The surface of the Streptomyces acyl carrier protein that this nanobody covers is mostly helical. Leucine, alanine and valine side chains form a low hydrophobic patch there, with acidic residues within and around it. All structures and binding effects described here come from computation rather than measurement, and may be mistaken.

Target sequence: MTVPTVPTREEIVAQLAEILHEVAGVVPAEVTEEKSLVEELDVDSLAMAEVIVVAEERFGIELPEEEMKDMRTVLDIVIRVEKRAAS

Starting nanobody sequence: QVQLVESGGGLVQAGGSLRLSCAASERTSSFLTAGWFRQAPGKEREFVAAINIKYGVTDYADSVKGRFTISRDNNKNTISLQMNSLKPEDTAVYYCAARKSGGRPRLAESYDHWGQGTQVTVSS

Predicted starting complex, target first:
């Protein structure tokens, strides 16, 4: 059996929904990978920074600070988590 | 446990400036967020400013935007609030607050650790 230990995309989205609820009060059911963090989920820049810090701790990874401006959607966070967790 | 101690309050004329400082009993790098809140007589405590400690990203209440600047110095374990162009409406007790876990940065209920407050009085 060669199942990877890297979390699935679905698991990452579920955990991000938890984090977004905890940090920014987002309704978890509204969190899907295509959602815009600012425009659709009302995550401001301070909340965004805190989501990233919590995600780093939750997934045991580091996300480059300079990439924060490129994280517009939930998927943008997901792909970066996938990349770092696979390392 | 965590102790926060504010300093720098006082009496100042309108248009003047004050710098508040908040000393933490442990490394500020252990906090997720630090902030300043204020409470005027007969009013509820209101959000003034917050800073994410790791990245230095800030947020401000509309009433202080452009006049106040929150900052942190992790080497000195301090959080500061530079207050410029002060108005009589800024008169309040100012509280330093910090938290280690998630929550909504503008809501006082999200903060676990609070200072005793320092009085800022702005005369006209």
């Amino acid at each position: 059996m060669t199942v990877p230990t890297v979390p699935t995309r679905e698991e990452i989205v579920a955990q991000l929904a938890e984090i977004l609820h905890e940090v920014a009060g987002v309704v978890p059911a509204e969190v899907t990978e295509e959602k815009s963090l600012v425009e659709e989920l009302d995550v401001d820049s301070l909340a965004m920074a805190e989501v990233i810090v919590v995600a780093e701790e939750r997934f045991g990874i580091e996300l480059p600070e300079e990439e924060m401006k490129d994280m517009r959607t939930v998927l943008d966070i997901v792909i970066r988590v996938e990349k770092r967790a696979a390392s | 446990q965590v102790q926060l101690v504010e300093s720098g309050g006082g009496l100042v004329q309108a248009g003047g400036s004050l710098r508040l400082s908040c000393a933490a009993s442990e490394r500020t790098s252990s906090f997720l967020t630090a902030g300043w809140f204020r409470q005027a007589p007969g009013k509820e405590r209101e959000f003034v400013a917050a800073i994410n400690i790791k990245y230095g990203v800030t947020d401000y209440a509309d009433s202080v935007k452009g006049r106040f600047t929150i900052s942190r110095d992790n080497n000195k374990n301090t959080i500061s609030l530079q207050m410029n162009s002060l108005k009589p409406e800024d008169t309040a007790v100012y509280y330093c607050a910090a938290r280690k876990s998630g929550g909504r940065p503008r809501l006082a209920e999200s903060y676990d650790h609070w200072g005793q407050g320092t009085q800022v009085t702005v005369s006209s």

Residues are numbered sequentially along each chain, not by an antibody scheme. At the start, the binder's CDR2 lies over target Leu46, Ala49 and Val53, with binder Lys54 and Tyr55 reaching target Glu56. CDR1 meets target Glu50, which also forms a salt bridge with Arg99 of CDR3, and CDR3 extends to the target's Glu22, Ala24 and Gly25. Each trial makes substitutions in the best design so far, the incumbent, and is compared with it.

## Trial 1: L32A+T58V

Binder Leu32, in CDR1, rests against target Glu50 and Val53, while Thr58, in CDR2, only grazes target Ser45 and Leu46. Replacing them with alanine and valine is predicted to be neutral, and the starting design stays. Ala32 keeps just a light touch on Val53, and Val58 on Leu46. Binder Lys54 leaves Val53 for target Glu65 and a hydrogen bond to the backbone of target Leu63, which may offset the lost packing.

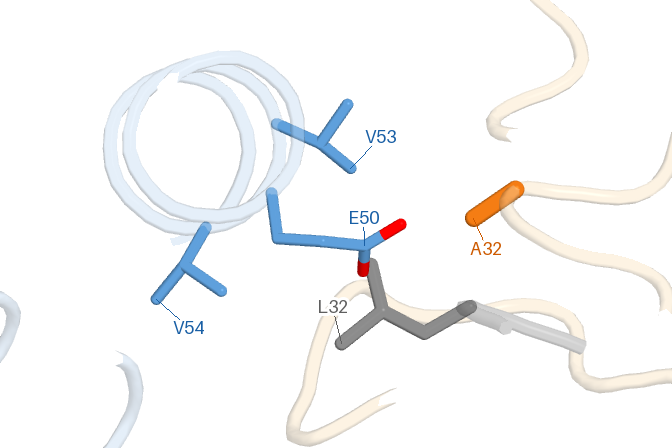
L32A beside target Glu50, Val53 and Val54, with the old side chain gray, the new one orange and target residues blue. In every panel, a dashed line is a polar contact in that particular model; the description keeps to bonds found in a majority of the models.

## Trial 2: N52K

Binder Asn52, in CDR2, sits against target Ala49 and Glu50. Lysine here brings a large predicted loss. The variant cannot be placed on the target with confidence, so no contacts explain the result. Although a positive charge might seem to suit Glu50, a long charged side chain is probably hard to accommodate over the hydrophobic patch.

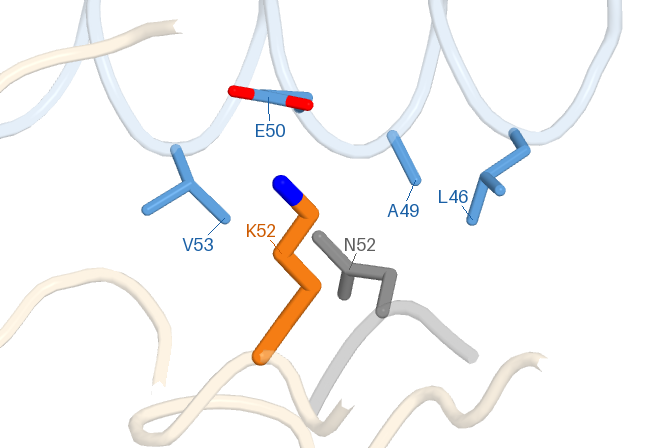
N52K with target Leu46, Ala49, Glu50 and Val53.

## Trial 3: L32V+D59R

Valine shortens binder Leu32, which touches target Glu50 and Val53. Arginine reverses the charge of CDR2 Asp59, which leans on target Leu46 close to the like charge of target Asp44. The variant is a far poorer predicted binder. No reliable arrangement of the complex emerges, so there is no evidence of a new salt bridge, and neither substitution can be blamed alone.

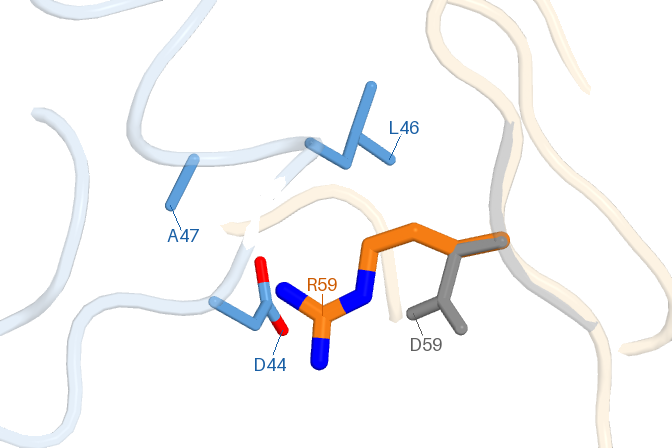
D59R, laid onto the earlier design's pose, near target Asp44, Leu46 and Ala47.

## Trial 4: A50L

Binder Ala50, in CDR2, makes only glancing contact with target Leu46. Enlarging it to leucine is predicted to be strongly deleterious. The binding geometry becomes uncertain, leaving no contacts to interpret; one possibility is that the space beside Leu46 is too tight for a larger group.

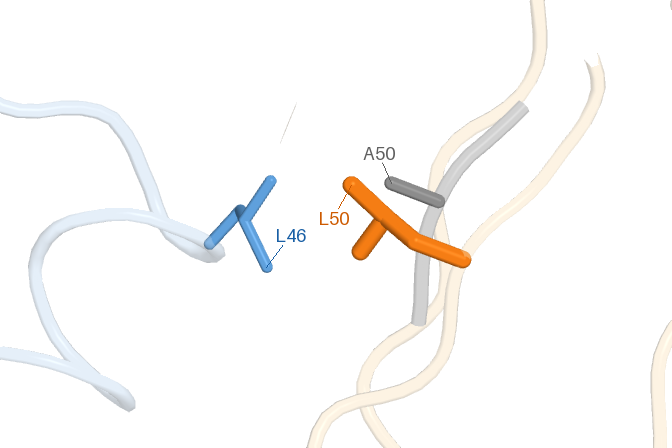
A50L next to target Leu46.

## Trial 5: P105Y

In CDR3, binder Pro105 touches target Leu46. Exchanging it for tyrosine gives a large predicted gain, and the variant becomes the incumbent. Tyr105 lies against target Asp44, Leu46, Ala47 and Glu50 and forms a hydrogen bond with Asp44, while binder Asn52 gains contact with Leu46. Tyrosine probably suits this boundary because its ring can cover nonpolar surface while its hydroxyl can donate to a carboxylate.

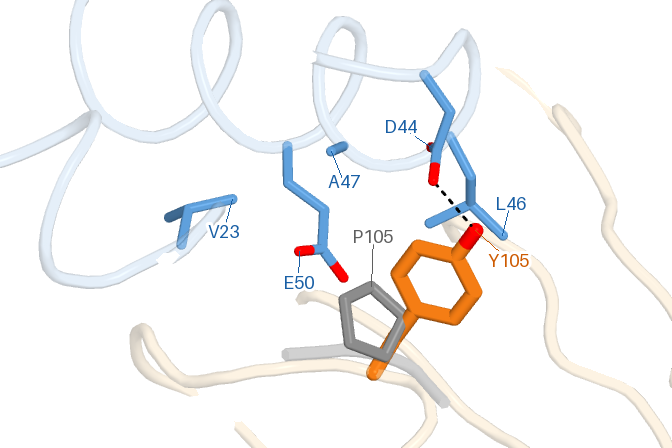
P105Y among target Val23, Asp44, Leu46, Ala47 and Glu50.

## Trial 6: L32F+N52T

Phenylalanine replaces binder Leu32, on target Glu50 and Val53, and threonine replaces binder Asn52, now on target Leu46 and Ala49. The result is a large predicted loss. Thr52 keeps the same partners, but Phe32 leaves Glu50 to lie along target Val53, Val54 and Glu57. The backbone of binder Gly103 also trades its hydrogen bond with target Glu22 for one with Glu50. The bulkier ring may disturb the fit, though the contacts identify no clear cause.

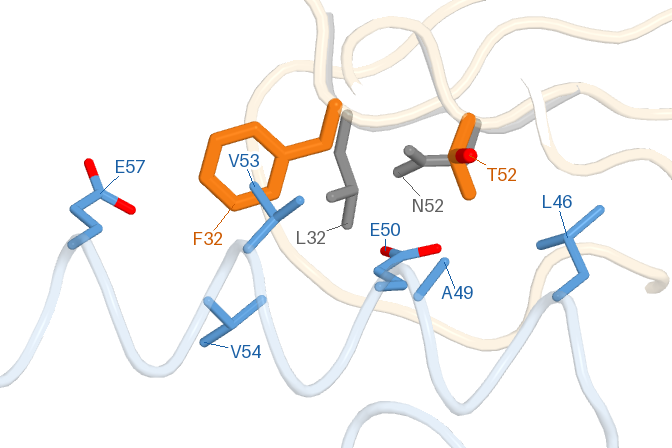
L32F+N52T with target Leu46, Ala49, Glu50, Val53, Val54 and Glu57.

## Trial 7: Y105R

Binder Tyr105 hydrogen-bonds to target Asp44 and covers target Leu46, Ala47 and Glu50. With arginine in its place, the design is a much poorer predicted binder. Arg105 forms a salt bridge with Asp44 but retains packing only against Leu46, and nearby binder Gly103 and Arg104 lose contact with target Glu22 and Gly25, respectively. An ion pair apparently cannot replace the broad coverage of the ring.

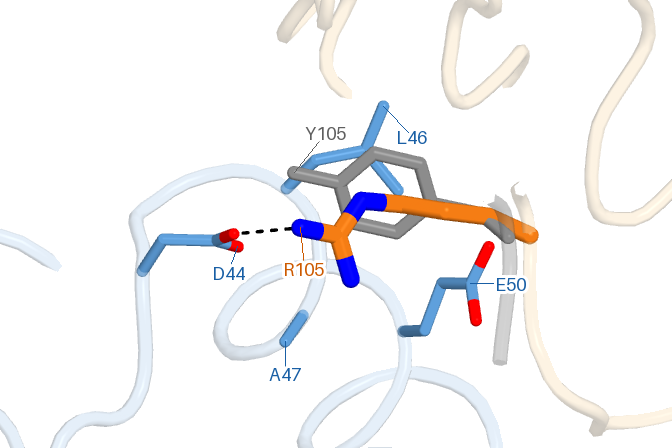
Y105R facing target Asp44, Leu46, Ala47 and Glu50.

## Trial 8: N52H+G103Q

Binder Asn52 contacts target Leu46 and Ala49, and Gly103, in CDR3, shares a backbone hydrogen bond with target Glu22. Histidine and glutamine at these positions are together predicted to be strongly deleterious. His52 bonds to the backbone of Ala49, but Gln103 loses the Glu22 bond and hardly engages the target. Binder Tyr55 also loses its bond to target Glu56, and binder Lys54 its contact with target Val53, suggesting that both loops sit less well.

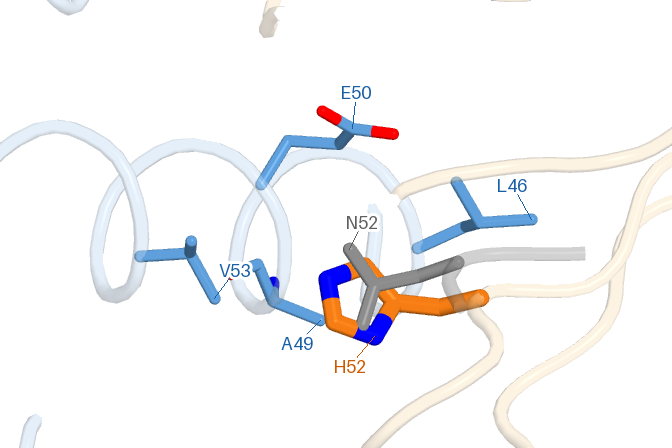
N52H beside target Leu46, Ala49, Glu50 and Val53.

## Trial 9: T33V+G102P

Valine replaces CDR1 Thr33, which hydrogen-bonds to target Glu50, and proline replaces CDR3 Gly102, which skims target Glu22 and Val23. This pair yields a predicted gain and is carried forward. Val33 gives up the hydrogen bond, while Pro102 settles against target Glu22 and Val54, and the backbone of binder Gly103 switches from Glu22 to Glu50. Proline may add packing and stiffen the loop, but its contribution is not separated from that of valine.

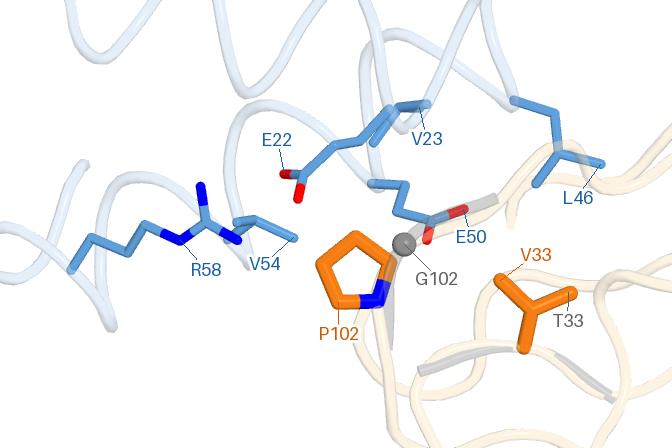
T33V+G102P with target Glu22, Val23, Leu46, Glu50, Val54 and Arg58.

## Trial 10: Y55L+Y105T

Binder Tyr55, in CDR2, lies against target Ala49, Val53, Glu65 and Met68 and hydrogen-bonds to target Glu56; binder Tyr105 spans target Asp44, Leu46 and Ala47. A large predicted loss follows their replacement by leucine and threonine. Leu55 lacks the Glu56 bond and the Met68 contact, and Thr105 reaches only Leu46. Losing both coverage and a hydrogen bond at each site is the likely cost.

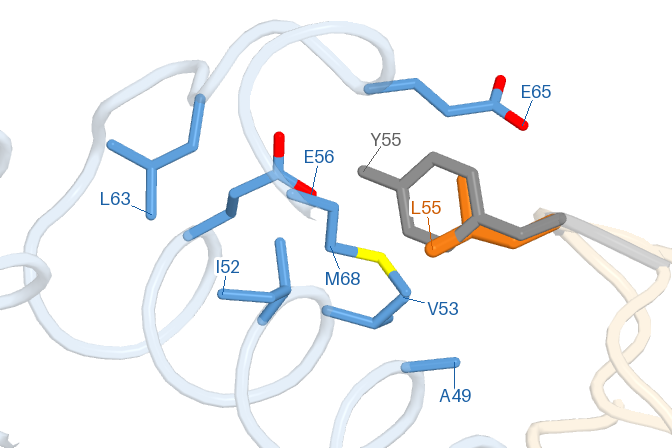
Y55L among target Ala49, Val53, Glu56, Glu65 and Met68.

## Trial 11: V33H+R104Y

Binder Val33 scarcely reaches target Glu50, while CDR3 Arg104 rests on target Ala24 and Gly25. Changing them to histidine and tyrosine makes a poorer predicted binder. His33 hydrogen-bonds to Glu50, but the salt bridge from binder Arg99 to that glutamate disappears, and Tyr104 makes only faint contacts. The new bond probably does not repay these losses.

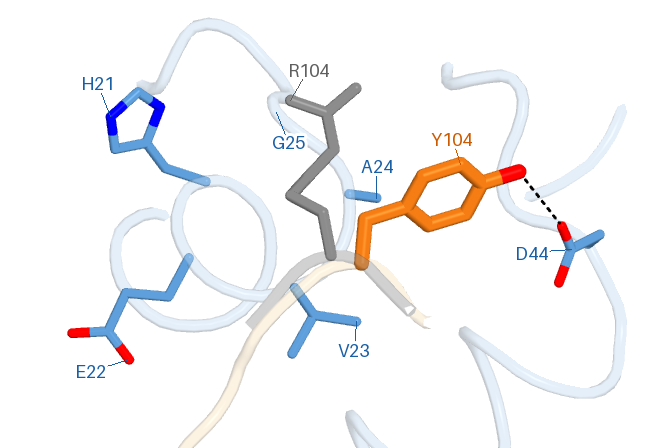
R104Y near the target stretch from His21 to Gly25 and target Asp44.

## Trial 12: A50L+G103L

Leucine goes in at both binder Ala50, at the fringe of target Leu46, and binder Gly103, whose backbone bonds to target Glu50. The combination is predicted to be strongly deleterious, and the complex has no dependable modelled structure. A50L alone fares similarly in trial 4 and could account for this, so little can be inferred about Leu103.

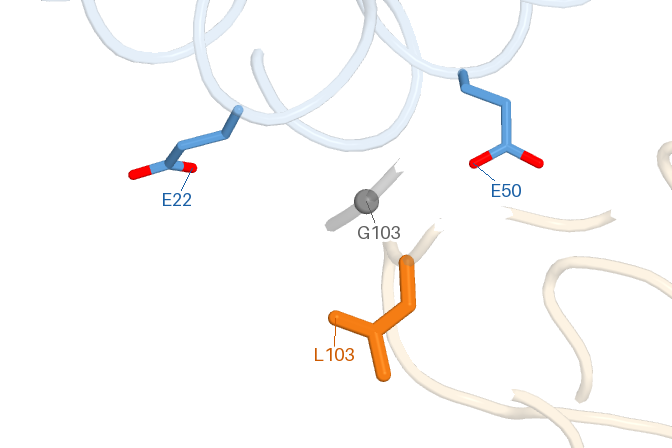
G103L with target Glu22 and Glu50.

## Trial 13: A50P+Y55S

Proline replaces binder Ala50, beside target Leu46. Serine replaces binder Tyr55, which bonds to target Glu56 and covers target Ala49, Val53, Glu65 and Met68. The predicted loss is large. Pro50 makes fuller contact with Leu46, but Ser55 only brushes Ala49 and Glu65, and binder Pro102 parts from target Glu22. The missing ring is a plausible cause, although proline could also distort the CDR2 backbone.

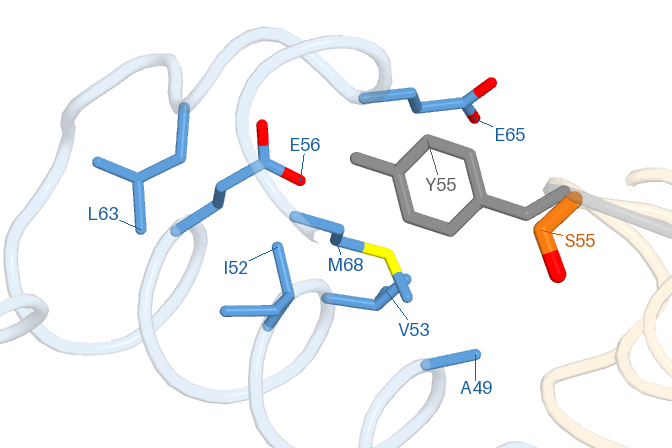
Y55S opposite target Ala49, Val53, Glu56, Glu65 and Met68.

## Trial 14: N52L+V57T

In the incumbent's CDR2, Asn52 touches target Ala49, and Val57 touches target Ser45, Leu46 and Ala49. Substituting leucine and threonine is predicted to be beneficial, and this design takes over as incumbent. Leu52 spans target Leu46, Ala49 and Glu50, Thr57 keeps Leu46 and Ala49, and binder Arg104 adds target Val23. Leucine plausibly matches the hydrophobic patch better than a polar amide, though this trial alone cannot apportion the gain.

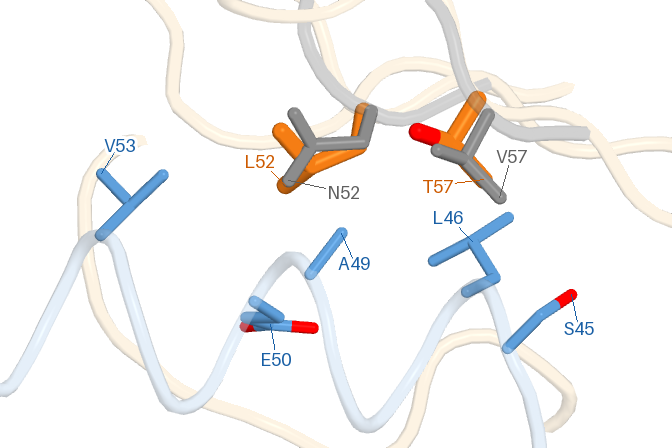
N52L+V57T over target Ser45, Leu46, Ala49, Glu50 and Val53.

## Trial 15: Y55R+D59Y

Arginine replaces binder Tyr55, which bonds to target Glu56 and contacts target Val53, Glu65 and Met68. Tyrosine replaces binder Asp59, on target Leu46 near target Asp44. The outcome is a predicted loss. Arg55 forms a salt bridge with Glu56 and bonds to the backbone of target Leu63, Tyr59 stays on Leu46, and binder Arg106 pairs with Asp44. However, the Met68 contact goes, and binder Leu32 and Leu52 lose Val53 and Leu46, respectively. Nonpolar packing seems to matter more than the added ion pairs.

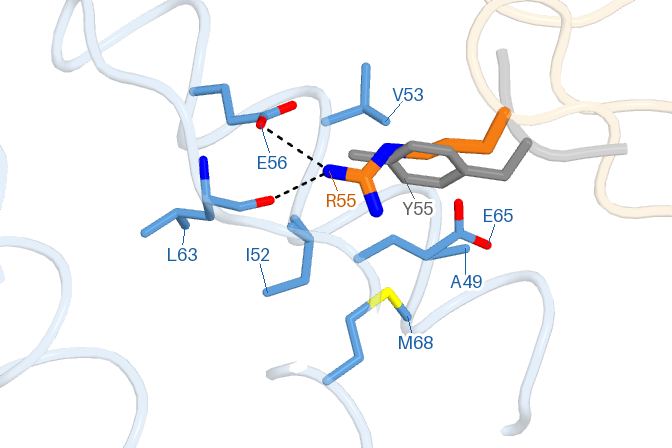
Y55R with target Val53, Glu56, Leu63, Glu65 and Met68.

## Trial 16: D59E

Glutamate lengthens binder Asp59, which touches target Leu46, while keeping its negative charge near target Asp44. Predicted binding is essentially unchanged, and the incumbent stands. Glu59 adds contact with Asp44 and a hydrogen bond to target Ser45, but binder Arg104 and Tyr105 lose target Ala24 and Ala47, respectively. With the like charges still close, these changes may simply cancel.

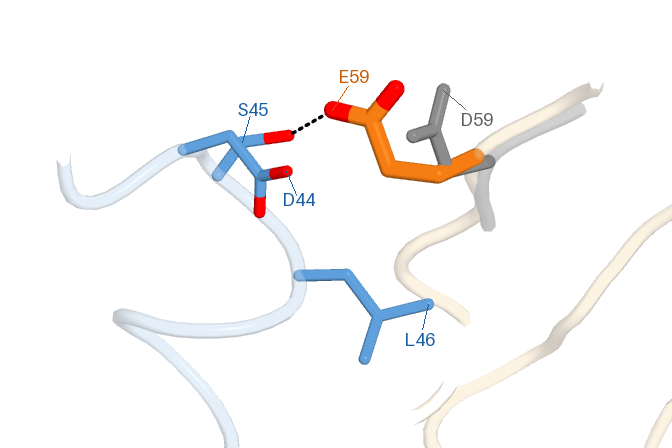
D59E beside target Asp44, Ser45 and Leu46.

## Trial 17: T57V

Binder Thr57, against target Leu46 and Ala49, returns to valine. The reversal is predicted to be neutral, so threonine is retained. Val57 has the same partners, as befits a side chain of similar shape. This points to N52L as the source of the predicted gain in trial 14.

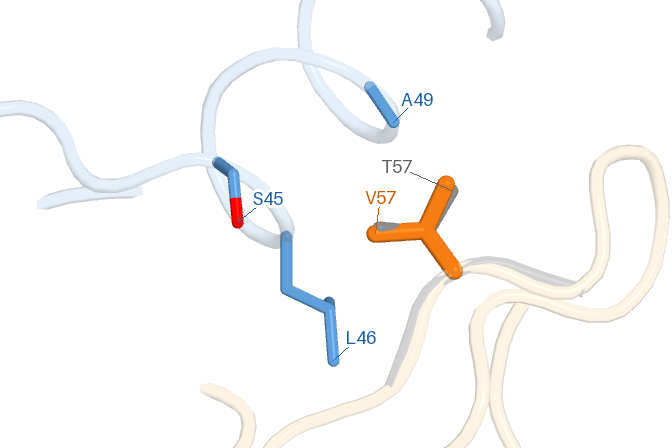
T57V with target Ser45, Leu46 and Ala49.

## Trial 18: Y105P

Binder Tyr105, bonded to target Asp44 and lying on target Leu46 and Ala47, returns to proline. The variant is a poorer predicted binder. Pro105 touches only Leu46, and binder Leu52 loses its own contact with that residue. This mirrors trial 5, though the effect is smaller, and suggests that tyrosine also helps seat CDR2.

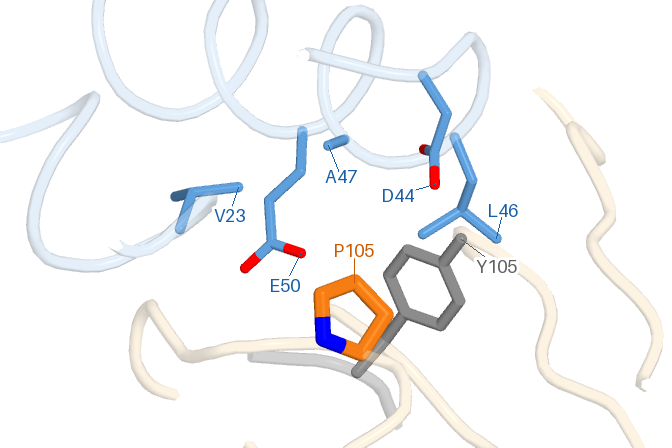
Y105P among target Val23, Asp44, Leu46, Ala47 and Glu50.

## Trial 19: Y55N+Y105N

Asparagine replaces binder Tyr55 and Tyr105, which hydrogen-bond to target Glu56 and Asp44 and cover the adjoining nonpolar surface. Together the substitutions cause a large predicted loss. Neither bond survives: Asn55 is almost out of contact, and Asn105 meets only target Leu46. Binder Leu32, Leu52 and Arg104 also lose packing. Asparagine can donate hydrogen bonds, but appears too short to do the work of these rings.

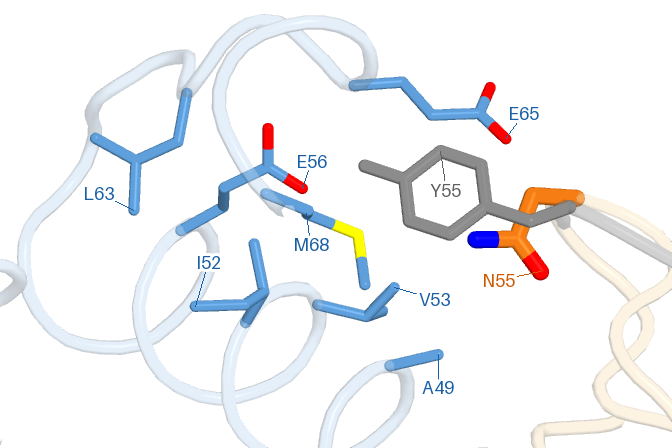
Y55N near target Ala49, Val53, Glu56, Glu65 and Met68.

## The resulting design

The best design overall is that of trial 14, which carries T33V+N52L+V57T+G102P+P105Y. It is a far better predicted binder than the starting nanobody, and its interface is modelled with confidence.

Final sequence: QVQLVESGGGLVQAGGSLRLSCAASERTSSFLVAGWFRQAPGKEREFVAAILIKYGTTDYADSVKGRFTISRDNNKNTISLQMNSLKPEDTAVYYCAARKSPGRYRLAESYDHWGQGTQVTVSS

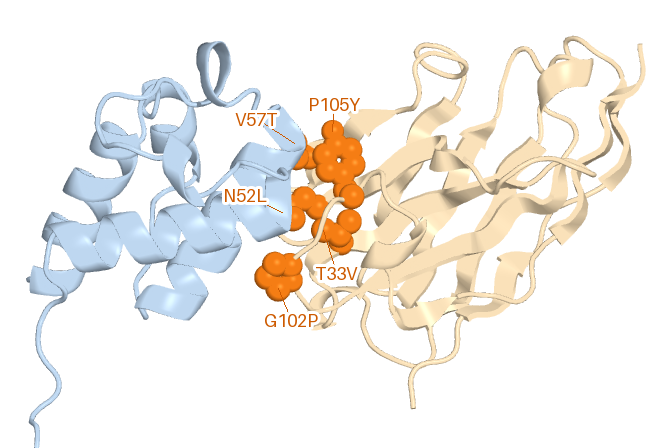
The whole final complex, with the target pale blue, the binder pale orange and side chains that differ from the start as orange spheres.

The predictions favor a binder that covers the target's Leu46, Ala49 and Val53 and offers hydrogen bonds to the surrounding carboxylates. Tyrosine at binder position 105 has the clearest support, joining contact with target Leu46 to a bond with target Asp44. Binder Tyr55 appears to do similar work at target Val53, Met68 and Glu56, although it is only ever replaced alongside another residue. Over the patch itself, leucine is favored at binder position 52, and either valine or threonine serves at 57.

In CDR3, the favored arrangement keeps Arg99 and the Gly103 backbone directed at target Glu50, and includes Pro102, whose predicted benefit is seen together with binder Val33. Binder position 59 accepts aspartate or glutamate despite the nearby negative charge.

The predictions disfavor leucine in place of binder Ala50 and smaller side chains in place of the two tyrosines. They also discourage adding positive charge merely because the target is acidic: every variant with lysine at binder position 52, or arginine at 55, 59 or 105, is a poorer predicted binder, even where a new salt bridge forms.